The site on small ribosomal subunit protein bS6 poses a problem of mixed chemistry. Its strands display valine, leucine, isoleucine and methionine among charged glutamates and arginines, and a neighboring loop adds aromatic rings. A binder must cover the nonpolar patches while leaving the polar groups either in water or paired with suitable partners.

The target sequence is: MPMVICPQGGTMTRRYEAVCVLRPEEDAFTKGKEQVRSELTELGATFVKEHDMGLRTFAYPIKKLNQGHYFIFEVDMEPEKAHQTETALKHKEDLLRFLMVRQEA

The binder is a nanobody, with this starting sequence: EVQLVESGGGVVQPGGSLRLSCAASGSGILVLRAYWYRQAAGIERELIATIGILGTAGYVDSVKGRFTISRDNSENTMYLQMNSLRAEDTGLYYCAALILIPLQLNIYWGQGTLVTVSS

Here is the predicted structure of the unmutated complex.
Amino acid sequence: MPMVICPQGGTMTRRYEAVCVLRPEEDAFTKGKEQVRSELTELGATFVKEHDMGLRTFAYPIKKLNQGHYFIFEVDMEPEKAHQTETALKHKEDLLRFLMVRQEA
Amino acid sequence: EVQLVESGGGVVQPGGSLRLSCAASGSGILVLRAYWYRQAAGIERELIATIGILGTAGYVDSVKGRFTISRDNSENTMYLQMNSLRAEDTGLYYCAALILIPLQLNIYWGQGTLVTVSS
């Protein structure tokens, strides 16, 4: 009797730039940043580096804000988990925009 | 309004060097990834180099070791340093970029800059 184990192969990690556009107010920025970190951690991210890209003035107000605080977590994680992170963070109030950009090369 | 403007193309002898620039303009933009493409006569436009916002670069084999892509995030400008140029490098060079304008994410293209490598 053959025993067939369906191979669930190992998953490959890829390097991602977790790009965050956060509220400019210091407390809201800190809260939003930590919410992103927590979600990435929960989904198995390995943190490589953080990049504070600073405040930038929008061409048009977003949620009545004229500026956002741009921030990037550089992480290694599984592609499926990276996509789940975008879904999980889709509706966070302190996060004006979030996306996972895979590094290529 | 977001625009990409290439510059630095010209005529150069084989073995020579050129530096291409690509300036992105617009308020509140973030260039997430930039690309250099080239198009020679009779050939489809070919991706030759890419660079991410954090500076990680990739190249096709035909230019690896000869071309260097770089960027200056403070000026939203990307560069292509081309060394050891050959006749087969002749073509129209295009900059493209994936640009975030918080609520929009689009790819933008420049109009191209001509590079001619000839004796």

All structures and binding outcomes here are computed predictions, not measurements. Residues are numbered sequentially along each chain, without an antibody numbering scheme.

In the starting model, the binder's CDR1 loop lies against target Val19, Thr57 and Tyr70, CDR2 against target Glu17 and Ile72, and CDR3 against target Phe58, Ile62 and Arg97. Each step applies two changes to the baseline, meaning the best design so far, and is judged against it.

## Step 1: Leu54 and Pro102

L54E/P102A is strongly disfavored by the calculation. In the baseline, binder Leu54 rests against target Glu17, His51, Ile72 and Glu74, and binder Pro102 against target Phe58 and Ile62. The variant cannot be placed reliably, so its contacts are unknown. Repulsion between the new glutamate and the target's acids is plausible, as is poorer packing by alanine. The starting design remains the baseline.

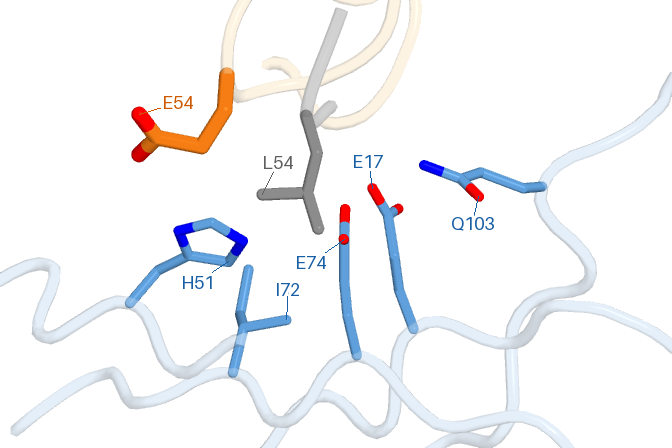
L54E near target Glu17, His51, Ile72 and Glu74, with the old side chain gray, the new one orange and target residues blue. The close-ups each come from a single predicted structure, whose polar contacts are dashed; some don't hold up in repeat predictions, and the text doesn't count them.

## Step 2: Leu100 and Pro102

L100Q/P102D is far inferior by the score and is dropped. Binder Leu100 lies against target Arg97 and Leu99, whereas glutamine only grazes Arg97. Binder Asp102 meets target Ala59 and Tyr60 in place of Phe58 and Ile62, and CDR1 loses its hydrogen bonds to target Thr57. These losses may outweigh a new salt bridge from binder Arg33 to target Glu17.

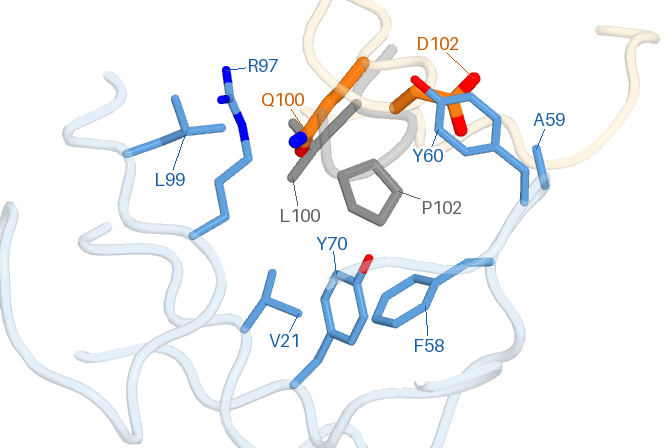
L100Q/P102D with target Phe58, Ala59, Tyr60, Arg97 and Leu99.

## Step 3: Arg33 and Ile101

R33K/I101Q is predicted to stabilize the complex, and both changes enter the baseline. Like the arginine, binder Lys33 hydrogen bonds to the backbone of target Arg102, but it also forms a salt bridge with target Glu104. Binder Leu103 gains a backbone hydrogen bond to target Arg97. Binder position 101 has no lasting contact before or after, so the charge pair is the likelier explanation, although the changes are not tested separately.

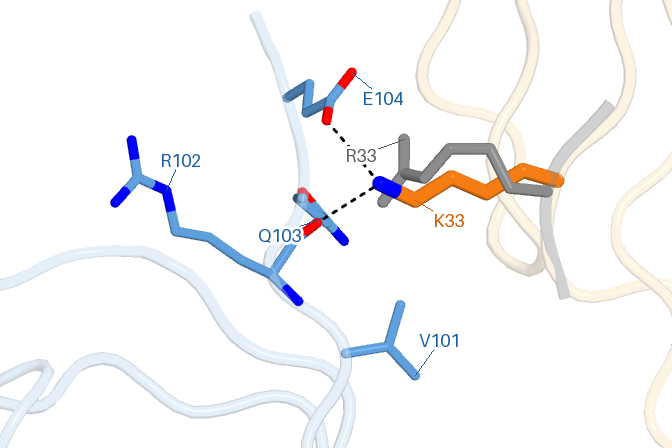
R33K beside target Val101, Arg102, Gln103 and Glu104.

## Step 4: Leu100 and Leu105

The calculation strongly disfavors L100P/L105H, and the baseline stands. Binder Pro100 keeps the contact with target Leu99 but gives up Arg97, while binder His105 loses the leucine's faint touch on target Leu99. Binder Gly28 also loses its hydrogen bonds to target Thr57 and Tyr70. Proline restricts backbone geometry, which might alter how the loops settle.

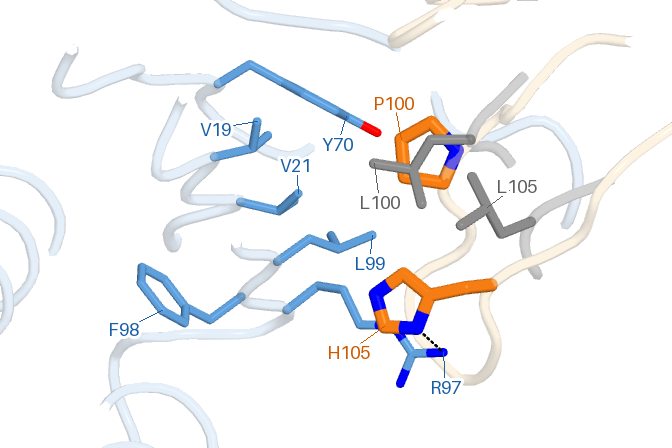
L100P/L105H with target Val19, Val21, Arg97 and Leu99.

## Step 5: Ser27 and Leu30

S27M/L30G is predicted to destabilize the complex greatly and is set aside. Glycine removes the binder side chain that rests on target Tyr70, and methionine makes less contact with target Ala59 than serine does. Backbone hydrogen bonds from CDR1 to target Arg56 and Tyr70 disappear too, suggesting that the loop as a whole loses support.

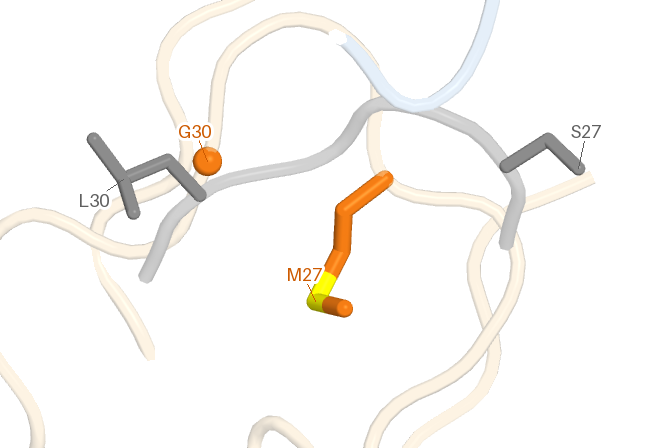
S27M/L30G, with the old binder superimposed on the new pose.

## Step 6: Leu30 and Leu54

By the score, L30M/L54H is far inferior, so both leucines stay. Binder Met30 reaches beyond target Tyr70 to Met53, Arg56 and Ile72. Binder His54 retains the leucine's neighbors and adds a hydrogen bond to target His51. The salt bridge from binder Lys33 to target Glu104 is lost, but the local contacts do not explain so large a decline.

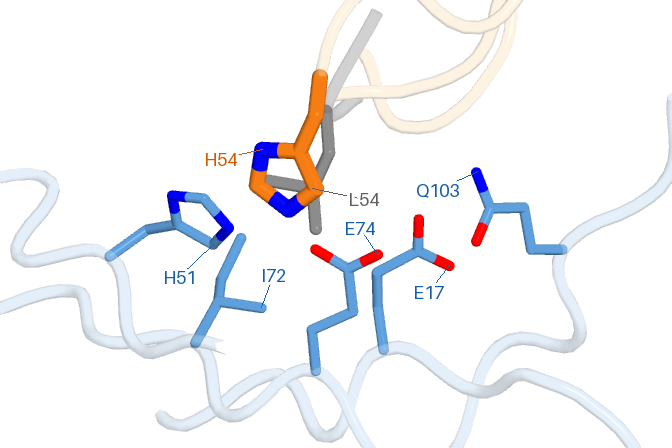
L54H among target Glu17, His51, Ile72 and Glu74.

## Step 7: Thr56 and Leu100

T56R/L100W is disfavored by the calculation and is not kept. Binder Arg56 preserves the hydrogen bond to target Gln103 but brings a positive charge close to target Arg15. Binder Trp100 spreads onto target Val19, Val21 and Phe98, while binder Leu32 and Leu103 lose their packing against target Val19 and Ile62, respectively. Charge repulsion and crowding by the large ring could both contribute.

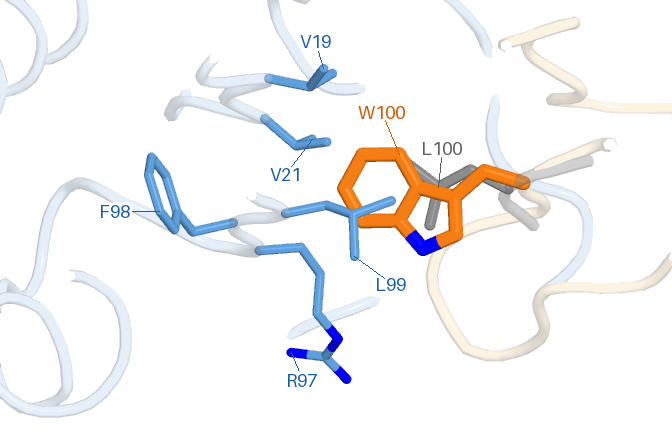
L100W with target Val19, Val21, Arg97, Phe98 and Leu99.

## Step 8: Leu30 and Leu32

L30W/L32Y is inferior by the score, leaving the baseline unchanged. Binder Trp30 adds target Val19, Met53, Arg56 and Ile72 to its Tyr70 contact. Binder Tyr32 stays on target Val19, reaches Val101 and hydrogen bonds to Glu17. However, binder Gly28 loses its bonds to target Thr57 and Tyr70, so the rings may fit at the expense of the CDR1 backbone.

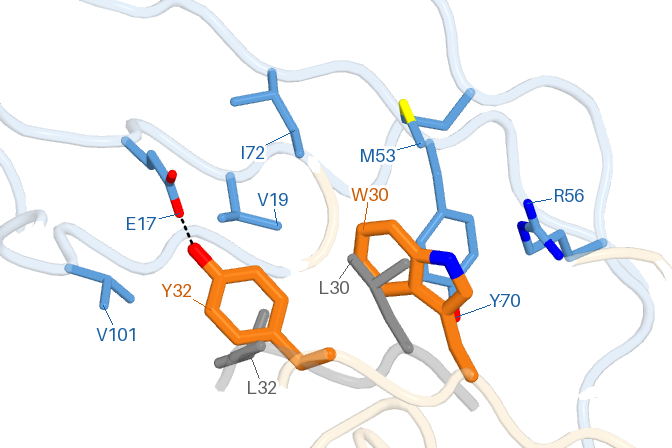
L30W/L32Y with target Glu17, Val19, Met53, Tyr70 and Val101.

## Step 9: Gly28 and Gln104

G28I/Q104D is about level by the score and is not adopted. Binder Ile28 lacks the glycine's hydrogen bonds to target Thr57 and Tyr70, but binder Ile29 now leans on target Arg56 and Tyr70, perhaps compensating. Binder position 104 only brushes target Arg97 with either side chain, and the aspartate forms no salt bridge.

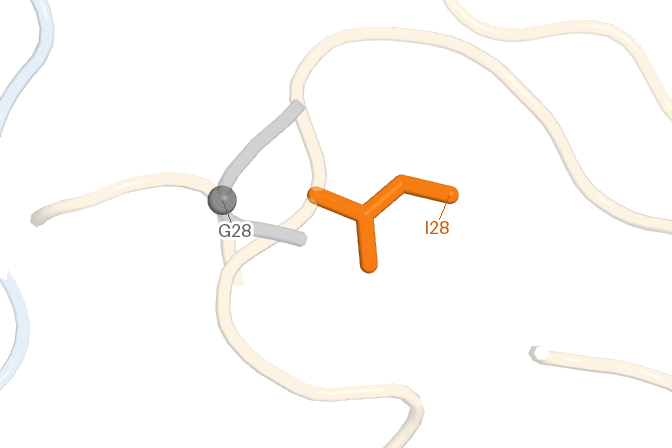
G28I, with the old binder overlaid on the new pose.

## Step 10: Leu30 and Leu103

L30Y/L103F is predicted to destabilize the complex severely and is discarded. In the baseline, these binder leucines contact target Tyr70 and Ile62, respectively. The variant yields no trustworthy arrangement to compare. Rigid aromatic rings may fit poorly where branched side chains sit, but no contacts are available to support that reading.

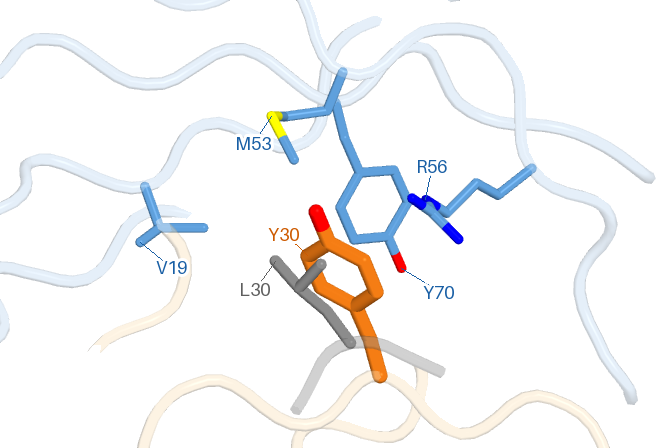
L30Y with target Val19, Met53, Arg56 and Tyr70.

## Step 11: Leu100 and Pro102

L100D/P102T is favored by the calculation and becomes the baseline. Binder Asp100 leaves target Arg97 and Leu99 to hydrogen bond with Tyr70, whose hydroxyl suits a carboxylate. Binder Thr102 keeps the proline's packing against target Phe58 and Ile62, adds Tyr60, and bonds to the backbone of Ala59 instead of to Arg97.

The nanobody shifts its pose. Its Gly28 loses the bonds to target Thr57 and Tyr70, while its Leu30 gains target Met53 and Arg56. The benefit may come from this whole rearrangement.

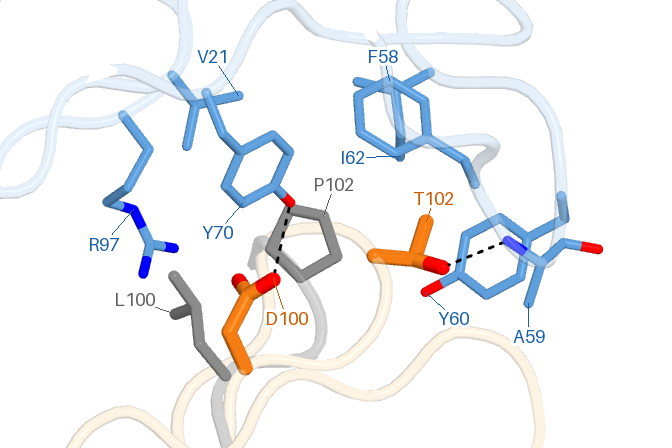
L100D/P102T with target Phe58, Ala59, Tyr60, Ile62 and Tyr70.

## Step 12: Thr102 and Leu105

T102N/L105A is superior by the score, and both changes are carried forward. Binder Asn102 gives up target Phe58 but hydrogen bonds to the backbone of Tyr60 as well as Ala59. An amide can both donate and accept hydrogen bonds, which plausibly suits this target loop. Binder position 105 stays at the fringe of target Arg97 and Leu99, and binder Leu32 regains target Val19.

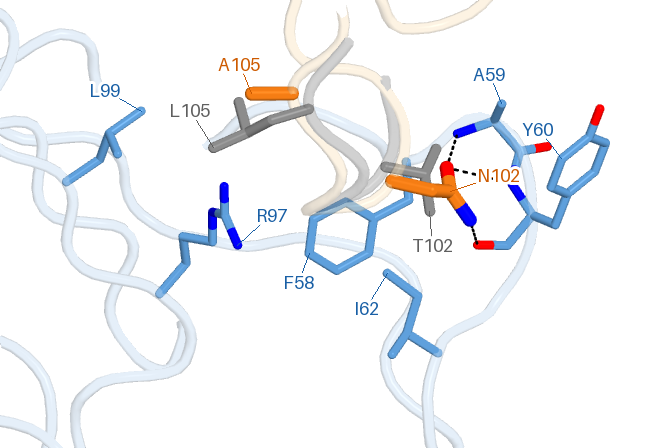
T102N/L105A with target Ala59, Tyr60, Ile62, Arg97 and Leu99.

## Step 13: Gly28 and Leu54

The calculation heavily disfavors G28L/L54W, and neither change is kept. Binder Leu28 presses on target Thr57 and Ala59, which glycine scarcely reaches. Binder Trp54 holds its backbone bond to target Glu17 and gains Met53, but stops packing against Glu17, Lys49 and Glu74. The indole may be too large for the leucine's niche, though replacing the flexible glycine could also carry a cost.

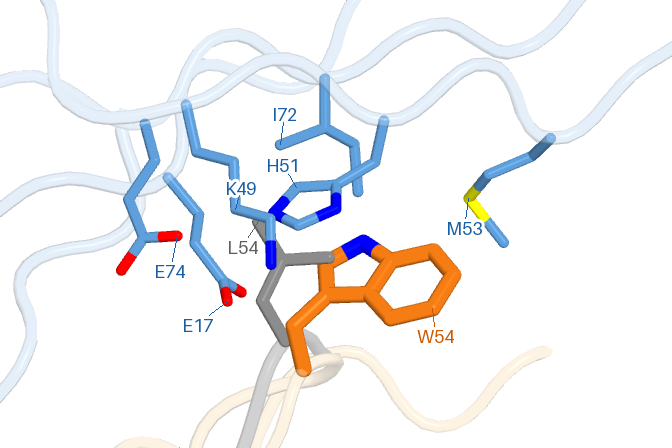
L54W among target Glu17, Lys49, His51, Met53, Ile72 and Glu74.

## Step 14: Ile29 and Gly52

I29Q/G52N is far inferior by the score, and the baseline holds. Binder positions 29 and 52 lose their backbone hydrogen bonds to target Arg56 and Gln103, respectively. Binder Asn52 bonds to target Glu17, but the backbones of binder Ile53 and Leu54 release that same residue. The new amide seems to compete with an existing arrangement.

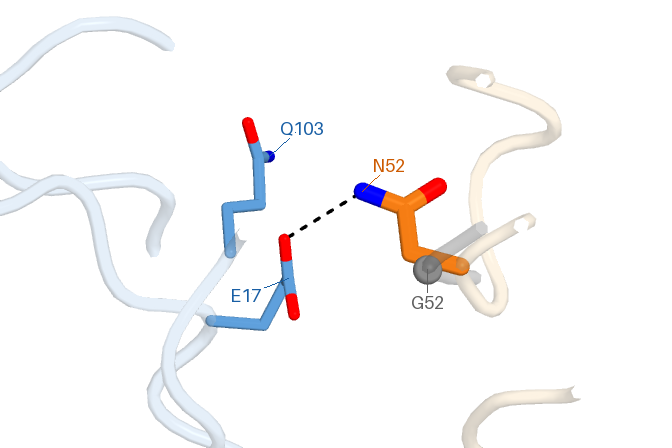
G52N beside target Glu17 and Gln103.

## Step 15: Leu32 and Asn102

L32M/N102M is predicted to destabilize the complex and is dropped. Binder Met32 touches target Leu99 in addition to Val19. Binder Met102 covers target Phe58, Ala59, Tyr60 and Ile62, but cannot reproduce the asparagine's hydrogen bonds to the loop backbone. The added nonpolar contact apparently fails to repay that loss.

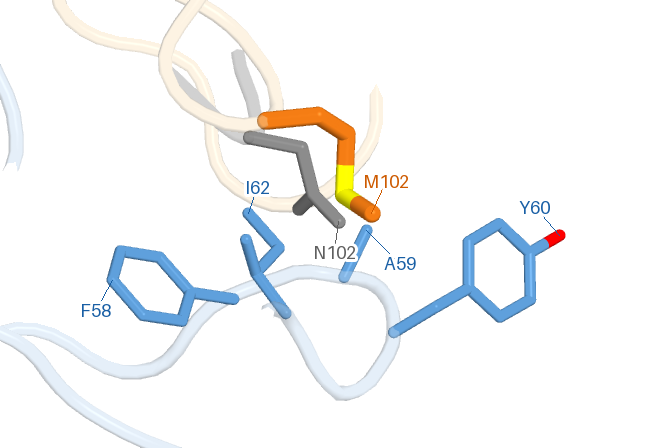
N102M with target Phe58, Ala59, Tyr60 and Ile62.

## Step 16: Gly52 and Leu103

G52N/L103Y is strongly disfavored by the calculation and is set aside. Binder Leu103 nestles among target Val21, Phe58, Ile62, Leu96 and Arg97. Tyrosine keeps only Arg97 from this group and bonds to the backbone of target Lys90. Binder Asn52 again trades target Gln103 for Glu17, and the pose moves. Vacating a hydrophobic pocket is probably costly, but G52N could also account for the decline.

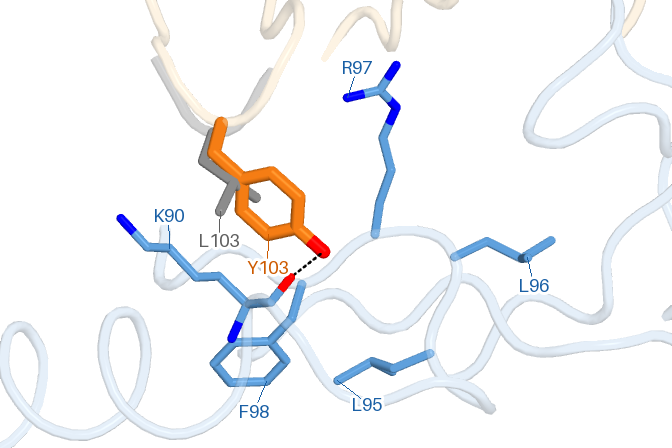
L103Y near target Lys90, Leu96 and Arg97, with the old binder superimposed on the new pose.

## Step 17: Ile53 and Ala57

I53L/A57T is essentially neutral in the calculation, so the baseline is retained. Binder Leu53 preserves the backbone bond to target Glu17 and the packing against Met53, and adds Ile72. Binder position 57 remains peripheral, skimming target Ala105. A conservative swap and a change at the rim appear to be tolerated together.

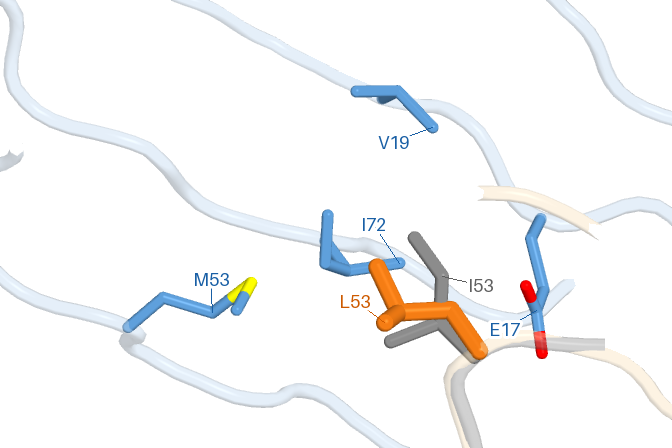
I53L with target Glu17, Val19, Met53 and Ile72.

## The resulting design

The best design is the baseline from step 12, carrying R33K/L100D/I101Q/P102N/L105A. It is far superior to the start by the score, and its interface is predicted with confidence.

Its sequence is: EVQLVESGGGVVQPGGSLRLSCAASGSGILVLKAYWYRQAAGIERELIATIGILGTAGYVDSVKGRFTISRDNSENTMYLQMNSLRAEDTGLYYCAALIDQNLQANIYWGQGTLVTVSS

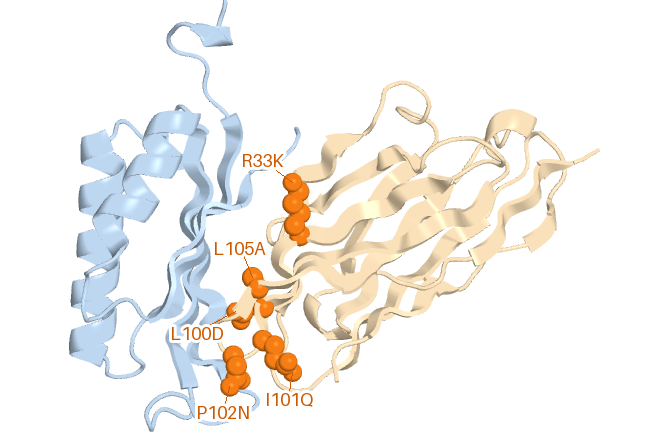
The whole final complex, with the target pale blue, the binder pale orange and side chains that differ from the start as orange spheres.

Because changes come in pairs, preferences at single positions are inferences. For nonpolar packing, the predictions favor leucines: binder Leu30 on target Met53, Arg56 and Tyr70, binder Leu32 on target Val19, binder Leu54 by target His51 and Ile72, and binder Leu103 in the pocket of target Val21, Phe58, Ile62 and Leu96. Either isoleucine or leucine serves at binder position 53.

Around this core, they favor polar side chains with specific partners: binder Lys33 for target Glu104, binder Asp100 for target Tyr70, and binder Asn102 for the backbone of target Ala59 and Tyr60. Glycine at binder position 52 appears to leave the CDR2 backbone free to bond with target Glu17.

The predictions argue against aromatic replacements for the four core leucines, against like charges near target Arg15, Glu17 or Glu74, and against side chains that displace CDR2 from target Glu17. On this surface, they favor moderate size and matched hydrogen bonds over broader contact alone.